The target is a YopX protein domain-containing protein from Fusobacterium, possibly just one domain of it. The site is an exposed β-strand and the largely hydrophobic surface beside it, which a 71-residue minibinder meets with a strand and a helix. All structures and outcomes here are computed rather than measured, so every binding verdict is a prediction.

Target sequence: MSFEVITVGIFKGSSYVITHIDDGRYNWYCGYVEVPKNHIYFEQHYDDINDIECHGGLTYSGYRFRDGAYYIGFDTNHFDSEPCNNVVFVENECLNIIDQLIKLNN

Starting binder: QDEDYNVKQRQEGDRIRVFLRNKKTGKEVELLIPPGSSLEVRKNGVIRVTFPGSPEEDYKSIIKALVEFLQ

The two are predicted to dock like this:
Amino acid sequence: MSFEVITVGIFKGSSYVITHIDDGRYNWYCGYVEVPKNHIYFEQHYDDINDIECHGGLTYSGYRFRDGAYYIGFDTNHFDSEPCNNVVFVENECLNIIDQLIKLNN
Amino acid sequence: QDEDYNVKQRQEGDRIRVFLRNKKTGKEVELLIPPGSSLEVRKNGVIRVTFPGSPEEDYKSIIKALVEFLQ
């Protein structure tokens, strides 16, 4: 299994990361979005985060990529992911998650 | 978005040195991105770096710099 960071970026003050995974049989992408320390979802497990909509739902929550930074994430390794299994779609989802986080924090 | 940021790039050996300046705040950051990588500043406010491979060390320093630049 290989794991590669292929994109890092910022949007509206928040960071995001896109990775590519290849397990030797299938390959897919993960999108990760930083949750600010002052956000209601900081350090919250993705099973308890109900107000964020994304492809396939959230599948990751934890500290990653940057010291002290908490991320939530999703992936394109689902039954209906074929049209979404590309970096353009995944980046747009990351931006959409950032917009949703901002709305909830106000 | 060119109105909000100055972007300058310079080849430095096999890497690209990128200078970013926020015109409104005066904040500046300097990045050294891996060969084959690209930096894009988009009109919607995205600043991103795309990598052609597995830049283990480089992505951590780059994301740290970008976060510091716009926070």

At the outset, binder Ile47, Val49 and Phe51 form backbone hydrogen bonds with target Ile10, Val8 and Ile6, respectively. On one face of these paired strands, the binder helix lays Tyr59, Ile63, Leu66, Val67 and Leu70 over a patch that includes target Val5, Val8, Ile10, Phe65 and Arg66. On the other, binder Val46 meets target Phe11 and Leu95, while binder Arg42 and Arg48 form salt bridges with target Glu91. Each candidate is built on the running best and compared with it.

Variant Val67→Glu is predicted to be affinity-lowering. The binder's helix valine rests against target Arg66. Glutamate makes that a salt bridge, hydrogen-bonds to target Ser15 and touches Ile10, but it also sits near the target's negatively charged Glu34. That repulsion, along with packing lost at binder Phe51 and Ile63, may outweigh the new bonds. Valine stays.

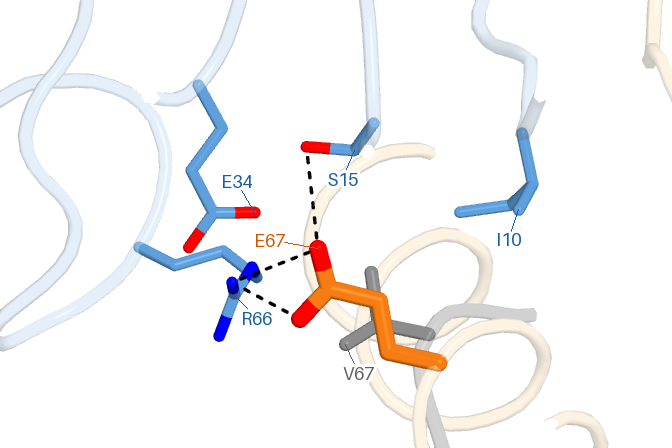
Val67→Glu, with the old side chain in gray, the new one in orange, and target Ile10, Ser15, Glu34 and Arg66 in blue. These views use one predicted model apiece and draw its polar contacts as dashes; some don't hold up in repeat predictions, and the text doesn't count them.

Introducing Lys60→Met leaves the binder's predicted affinity about the same. Lysine at this helix position only grazes target Phe65, and methionine does likewise. Binder Thr50 picks up contact with target Thr7, but the more hydrophobic side chain apparently finds little to bury itself against. The swap is not kept.

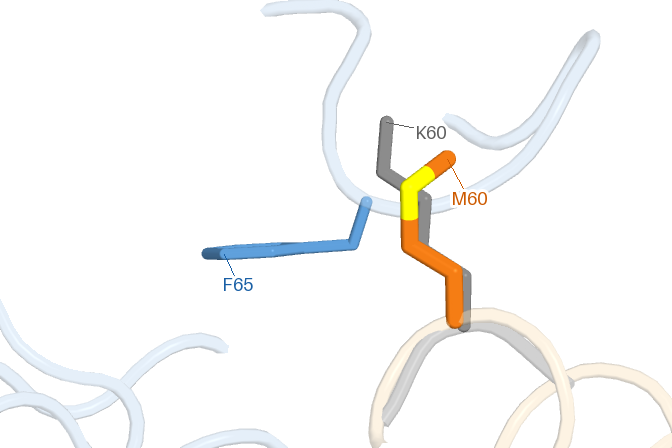
Lys60→Met beside target Phe65.

With Pro55→Leu, the binder is expected to hold the target much as before. This loop proline just brushes target Val5, and leucine finds no lasting partner. Neighboring binder Ser54 also comes off target Glu4, suggesting that the loop's light contacts count for little. The running best is unchanged.

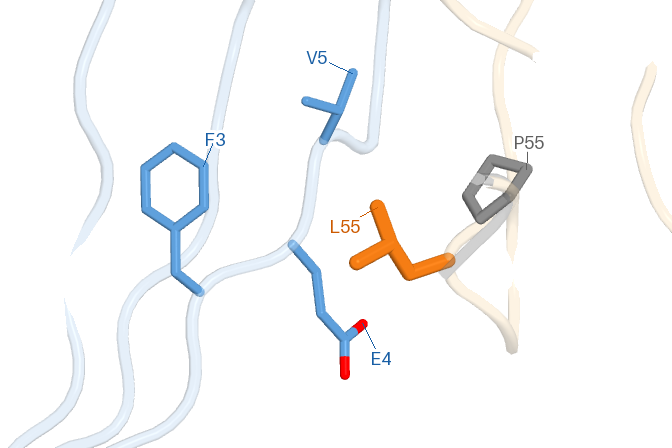
Pro55→Leu with target Phe3, Glu4 and Val5.

Modelling places Ser54→Ala roughly level with the running best. The loop serine lies against target Glu4, whereas alanine only skims Val5, and binder Tyr59 loses contact with target Val8. The serine hydroxyl seems dispensable here, but removing it gains nothing, so it stays.

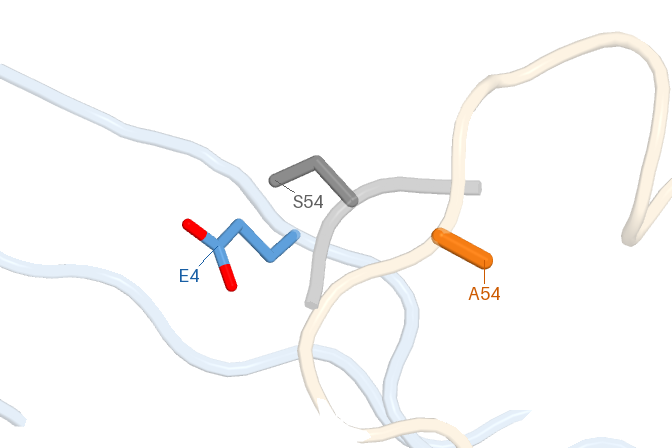
Ser54→Ala next to target Glu4.

With Ile47→Ala/Ile62→Asn/Leu66→His, predicted affinity falls sharply. Binder Ile47 on the strand and Leu66 on the helix both normally press on target Ile10, while Ile62 lightly touches target Val8. The candidate cannot be placed reliably on the target, so there are no new contacts to read. Making this hydrophobic cluster smaller and more polar plausibly damages the interface or the binder's own fold, though no single swap can be blamed. All are dropped.

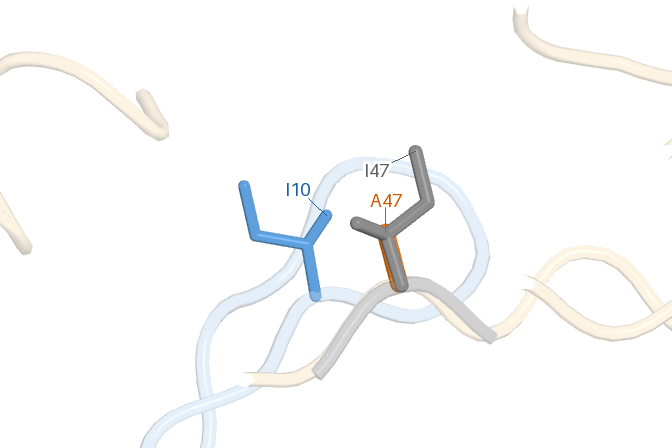
Ile47→Ala with target Ile10.

When Gly45→Val/Phe51→Ile/Tyr59→His is introduced, the modelled complex is far weaker. Binder Phe51 originally spans target Val5 through Val8, and Tyr59 covers target Val5, Val8 and Phe65. Now the binder shifts: Ile51 pairs its backbone with target Val5 instead of Ile6, and Ile47 with target Val8 instead of Ile10. Binder His59 meets target Phe3 and Val5, Val45 remains peripheral, and Val46 leaves target Phe11 and Leu95. The large aromatics may help keep the strands in register, although the glycine swap could contribute too. The set is discarded.

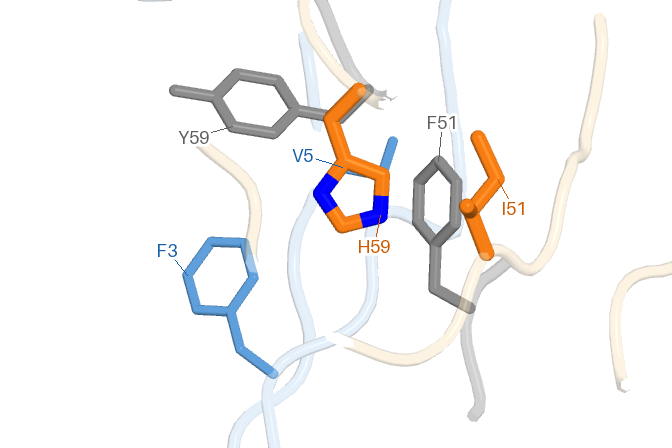
Phe51→Ile/Tyr59→His near target Phe3 and Val5, with the old binder laid onto the new pose.

Variant Gly45→Leu/Pro55→Val/Val67→Leu is computed to lower affinity. Binder positions 45 and 55 make only glancing contacts before and after. On the helix, Leu67 settles on target Ile10 rather than Arg66, while binder Ile47 loses its own packing against Ile10. Binder Lys60 and Ile63 gain contacts with target Phe65 and Arg66, respectively, so the added bulk seems to rearrange the packing without improving it. None of these swaps is retained.

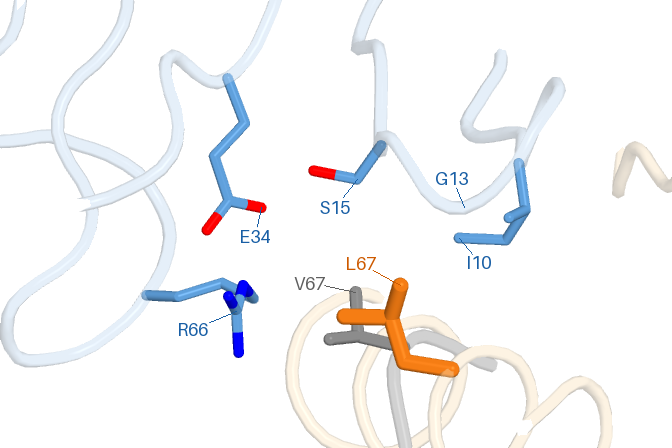
Val67→Leu among target Ile10, Gly13, Ser15, Glu34 and Arg66.

Introducing Arg42→Thr/Val46→Gly/Ser54→Ala decreases predicted affinity. In the binder's strands, Thr42 cannot replace the salt bridge to target Glu91, and Gly46 has no side chain to set against target Phe11 and Leu95. Binder Asn44 does gain contact with Phe11. Since Ser54→Ala alone is about neutral, the cost probably lies with one or both of the other swaps. The starting design remains the running best.

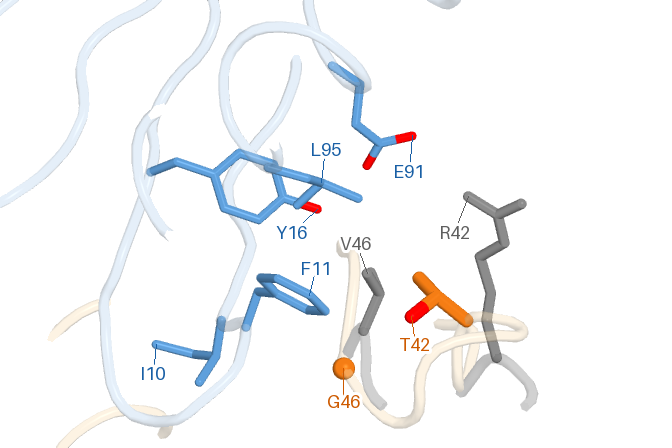
Arg42→Thr/Val46→Gly with target Ile10, Phe11, Tyr16, Glu91 and Leu95.

With Thr50→Leu/Phe51→Ser/Ile63→Tyr, the binder is expected to bind far less avidly. Binder Leu50 now rests on target Thr7, and Tyr63 reaches target Val8, Val17, Phe65 and Arg66, where isoleucine meets Val8 and Ser15. However, binder Ser51 keeps only the contact and backbone bond with target Ile6, and Tyr59 comes away from target Phe65. Losing the phenyl ring or crowding the helix face could each explain the result. New contacts do not guarantee a better fit, and the candidate is set aside.

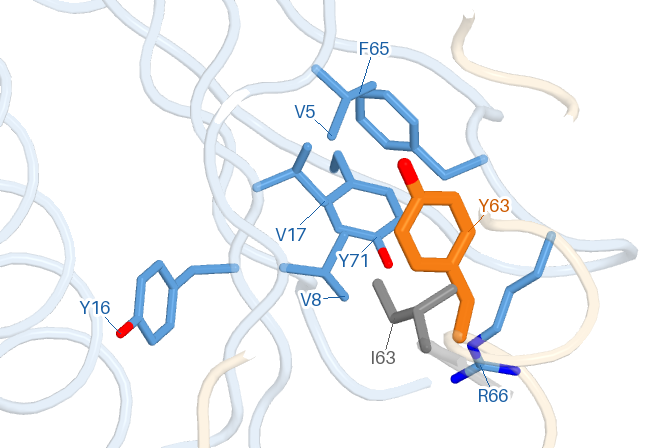
Ile63→Tyr with target residues including Val8, Val17, Phe65 and Arg66.

The calculation puts Val46→Leu/Ile62→Val/Leu66→Tyr far below the running best. Binder Leu46 keeps target Phe11 but trades Leu95 for Tyr16. On the helix, Val62 closes on target Val8, and Tyr66 spreads over target Val8, Gly9 and Ile10. Meanwhile, binder Arg42 loses its salt bridge, and Ile47 and Phe51 lose packing on target Ile10 and Thr7, respectively. The larger side chains may be displacing well-seated neighbors. These swaps go no further.

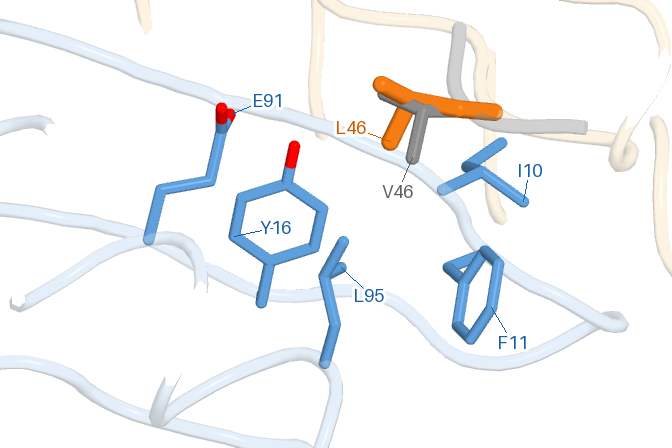
Val46→Leu with target Ile10, Phe11, Tyr16, Glu91 and Leu95.

With Leu70→Ala, the binder's predicted affinity rises. Alanine, near the end of the helix, still touches target Ile10 as leucine does, and binder Ile63 gains contact with target Arg66. A reasonable inference is that a shorter side chain lets the helix settle more comfortably while still covering Ile10. This candidate becomes the running best.

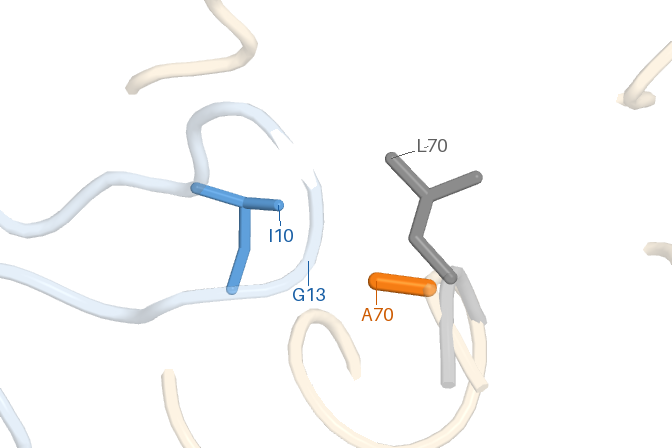
Leu70→Ala beside target Ile10 and Gly13.

When Leu39→Phe/Gly53→Lys/Ile63→Leu is added, the modelled complex is tighter. Binder Leu63 keeps target Val8 and Arg66 but exchanges polar Ser15 for Phe65, a natural partner for an aliphatic side chain. In the loop, Lys53 only grazes target Glu4, while the backbone of Ser54 gains a hydrogen bond to it. Binder Phe51 loses target Val5, and strand position 39 has no stable target contact either way. Leu63 is a tempting explanation, but it is not tested alone. All three swaps join Ala70 in the running best.

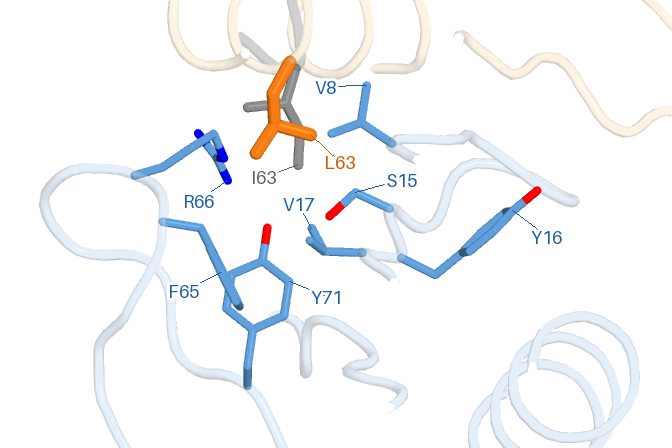
Ile63→Leu with target residues including Val8, Ser15, Phe65 and Arg66.

Variant Lys60→Arg is predicted to be roughly affinity-preserving. Arginine keeps the positive charge and, like lysine and methionine, barely reaches target Phe65. This helix position appears to lie on the rim of the interface, where side-chain identity matters little. Lysine stays.

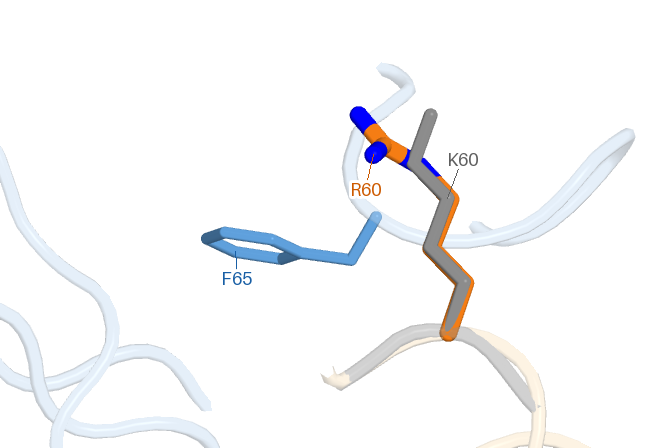
Lys60→Arg beside target Phe65.

Introducing Tyr59→Ile greatly decreases computed affinity. The binder's tyrosine bridges target Val5, Val8 and Phe65, whereas isoleucine reaches only Val5. Binder Leu63 also loses target Arg66, and renewed contact of Phe51 with target Val5 and Thr7 does not compensate. This swap stands alone, so it is good evidence that hydrophobicity is not enough here and that the ring's reach probably matters. Tyrosine is retained.

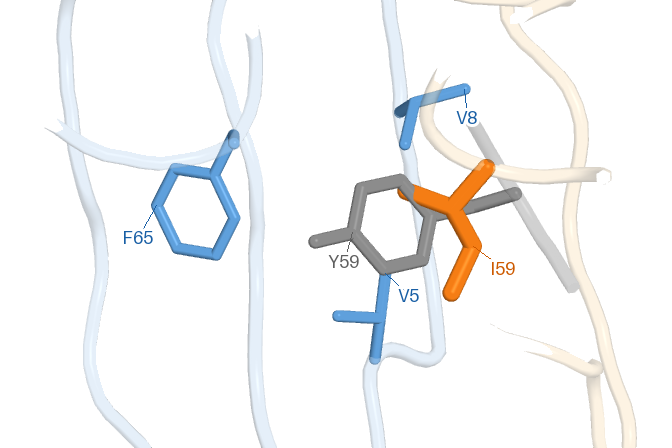
Tyr59→Ile with target Val5, Val8 and Phe65.

With Lys43→Pro, the binder is expected to bind about as well as before. Neither residue makes lasting contact with the target from this loop, which seems to tolerate proline's restricted backbone. The swap is not carried forward.

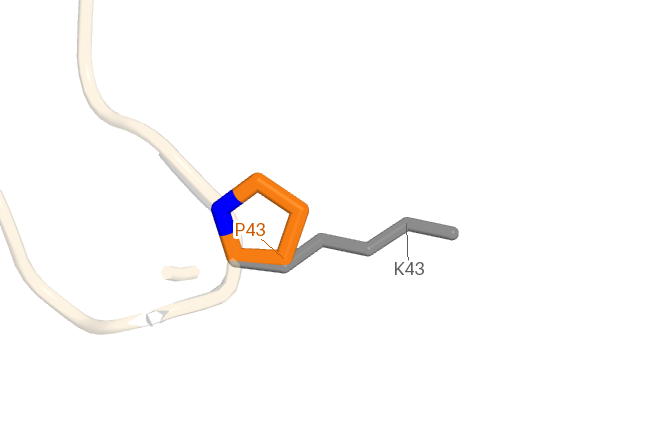
Lys43→Pro, with no target residue close enough to be drawn.

Modelling ranks Arg48→Glu/Pro55→Glu/Ala70→Val about even with the running best. On the binder strand, Glu48 still lies against target Thr7 but replaces the salt bridge to Glu91 with a like-charge approach. It also gains a hydrogen bond to target Tyr16, as binder Ser54 does to the backbone of target Val5. Binder Glu55 has no steady partner, and Val70 touches target Ile10 and Gly13 just as alanine does. Gains and losses may cancel, but the contacts do not settle why the charge reversal is tolerated. The set is not adopted.

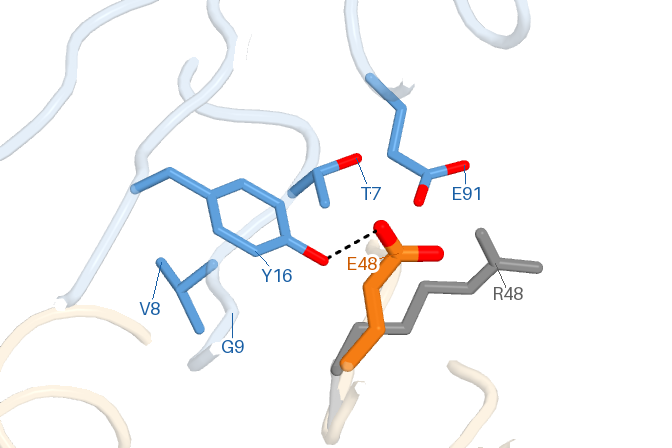
Arg48→Glu with target Thr7, Val8, Gly9, Tyr16 and Glu91.

The best design overall carries Leu39→Phe/Gly53→Lys/Ile63→Leu/Leu70→Ala. It is predicted to bind far better than the start, and its interface is modelled with confidence.

Final binder: QDEDYNVKQRQEGDRIRVFLRNKKTGKEVELLIPPGSSFEVRKNGVIRVTFPKSPEEDYKSILKALVEFAQ

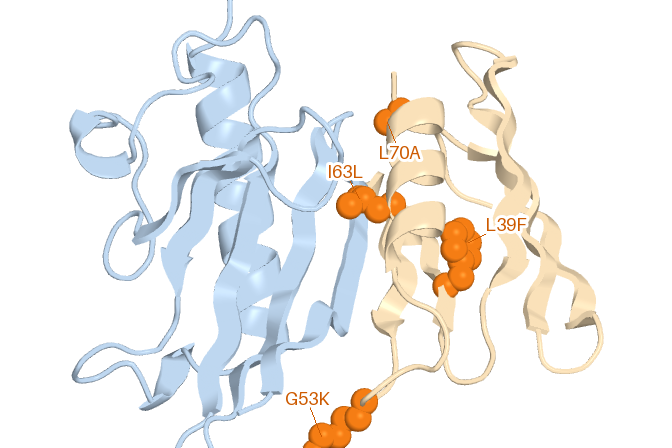
The whole final complex, with the target in pale blue, the binder in pale orange and the side chains that differ from the start as orange spheres.

For this target, the predictions favor a binder strand whose positions 47, 49 and 51 pair with the backbone of target Ile10, Val8 and Ile6, surrounded by well-fitted hydrophobic side chains. The clearest preference is for Tyr59, whose ring spans target Val5, Val8 and Phe65. Binder Phe51 over target Val8, Val46 against target Phe11 and Leu95, Leu63 against target Val8, Phe65 and Arg66, and Ile47 and Leu66 around target Ile10 are also favored, though that evidence comes from grouped swaps.

Toward the end of the binder helix, the models prefer valine at 67 and a small residue such as alanine at 70. Binder Arg42 and Arg48 complement target Glu91, although the Arg48 bridge appears replaceable in at least one combination, and positions 43, 54, 55 and 60 tolerate the single swaps tried. The predictions argue against shrinking the aromatics, making the cluster around target Ile10 polar, placing an acid near target Glu34, and adding bulk where the packing already fits.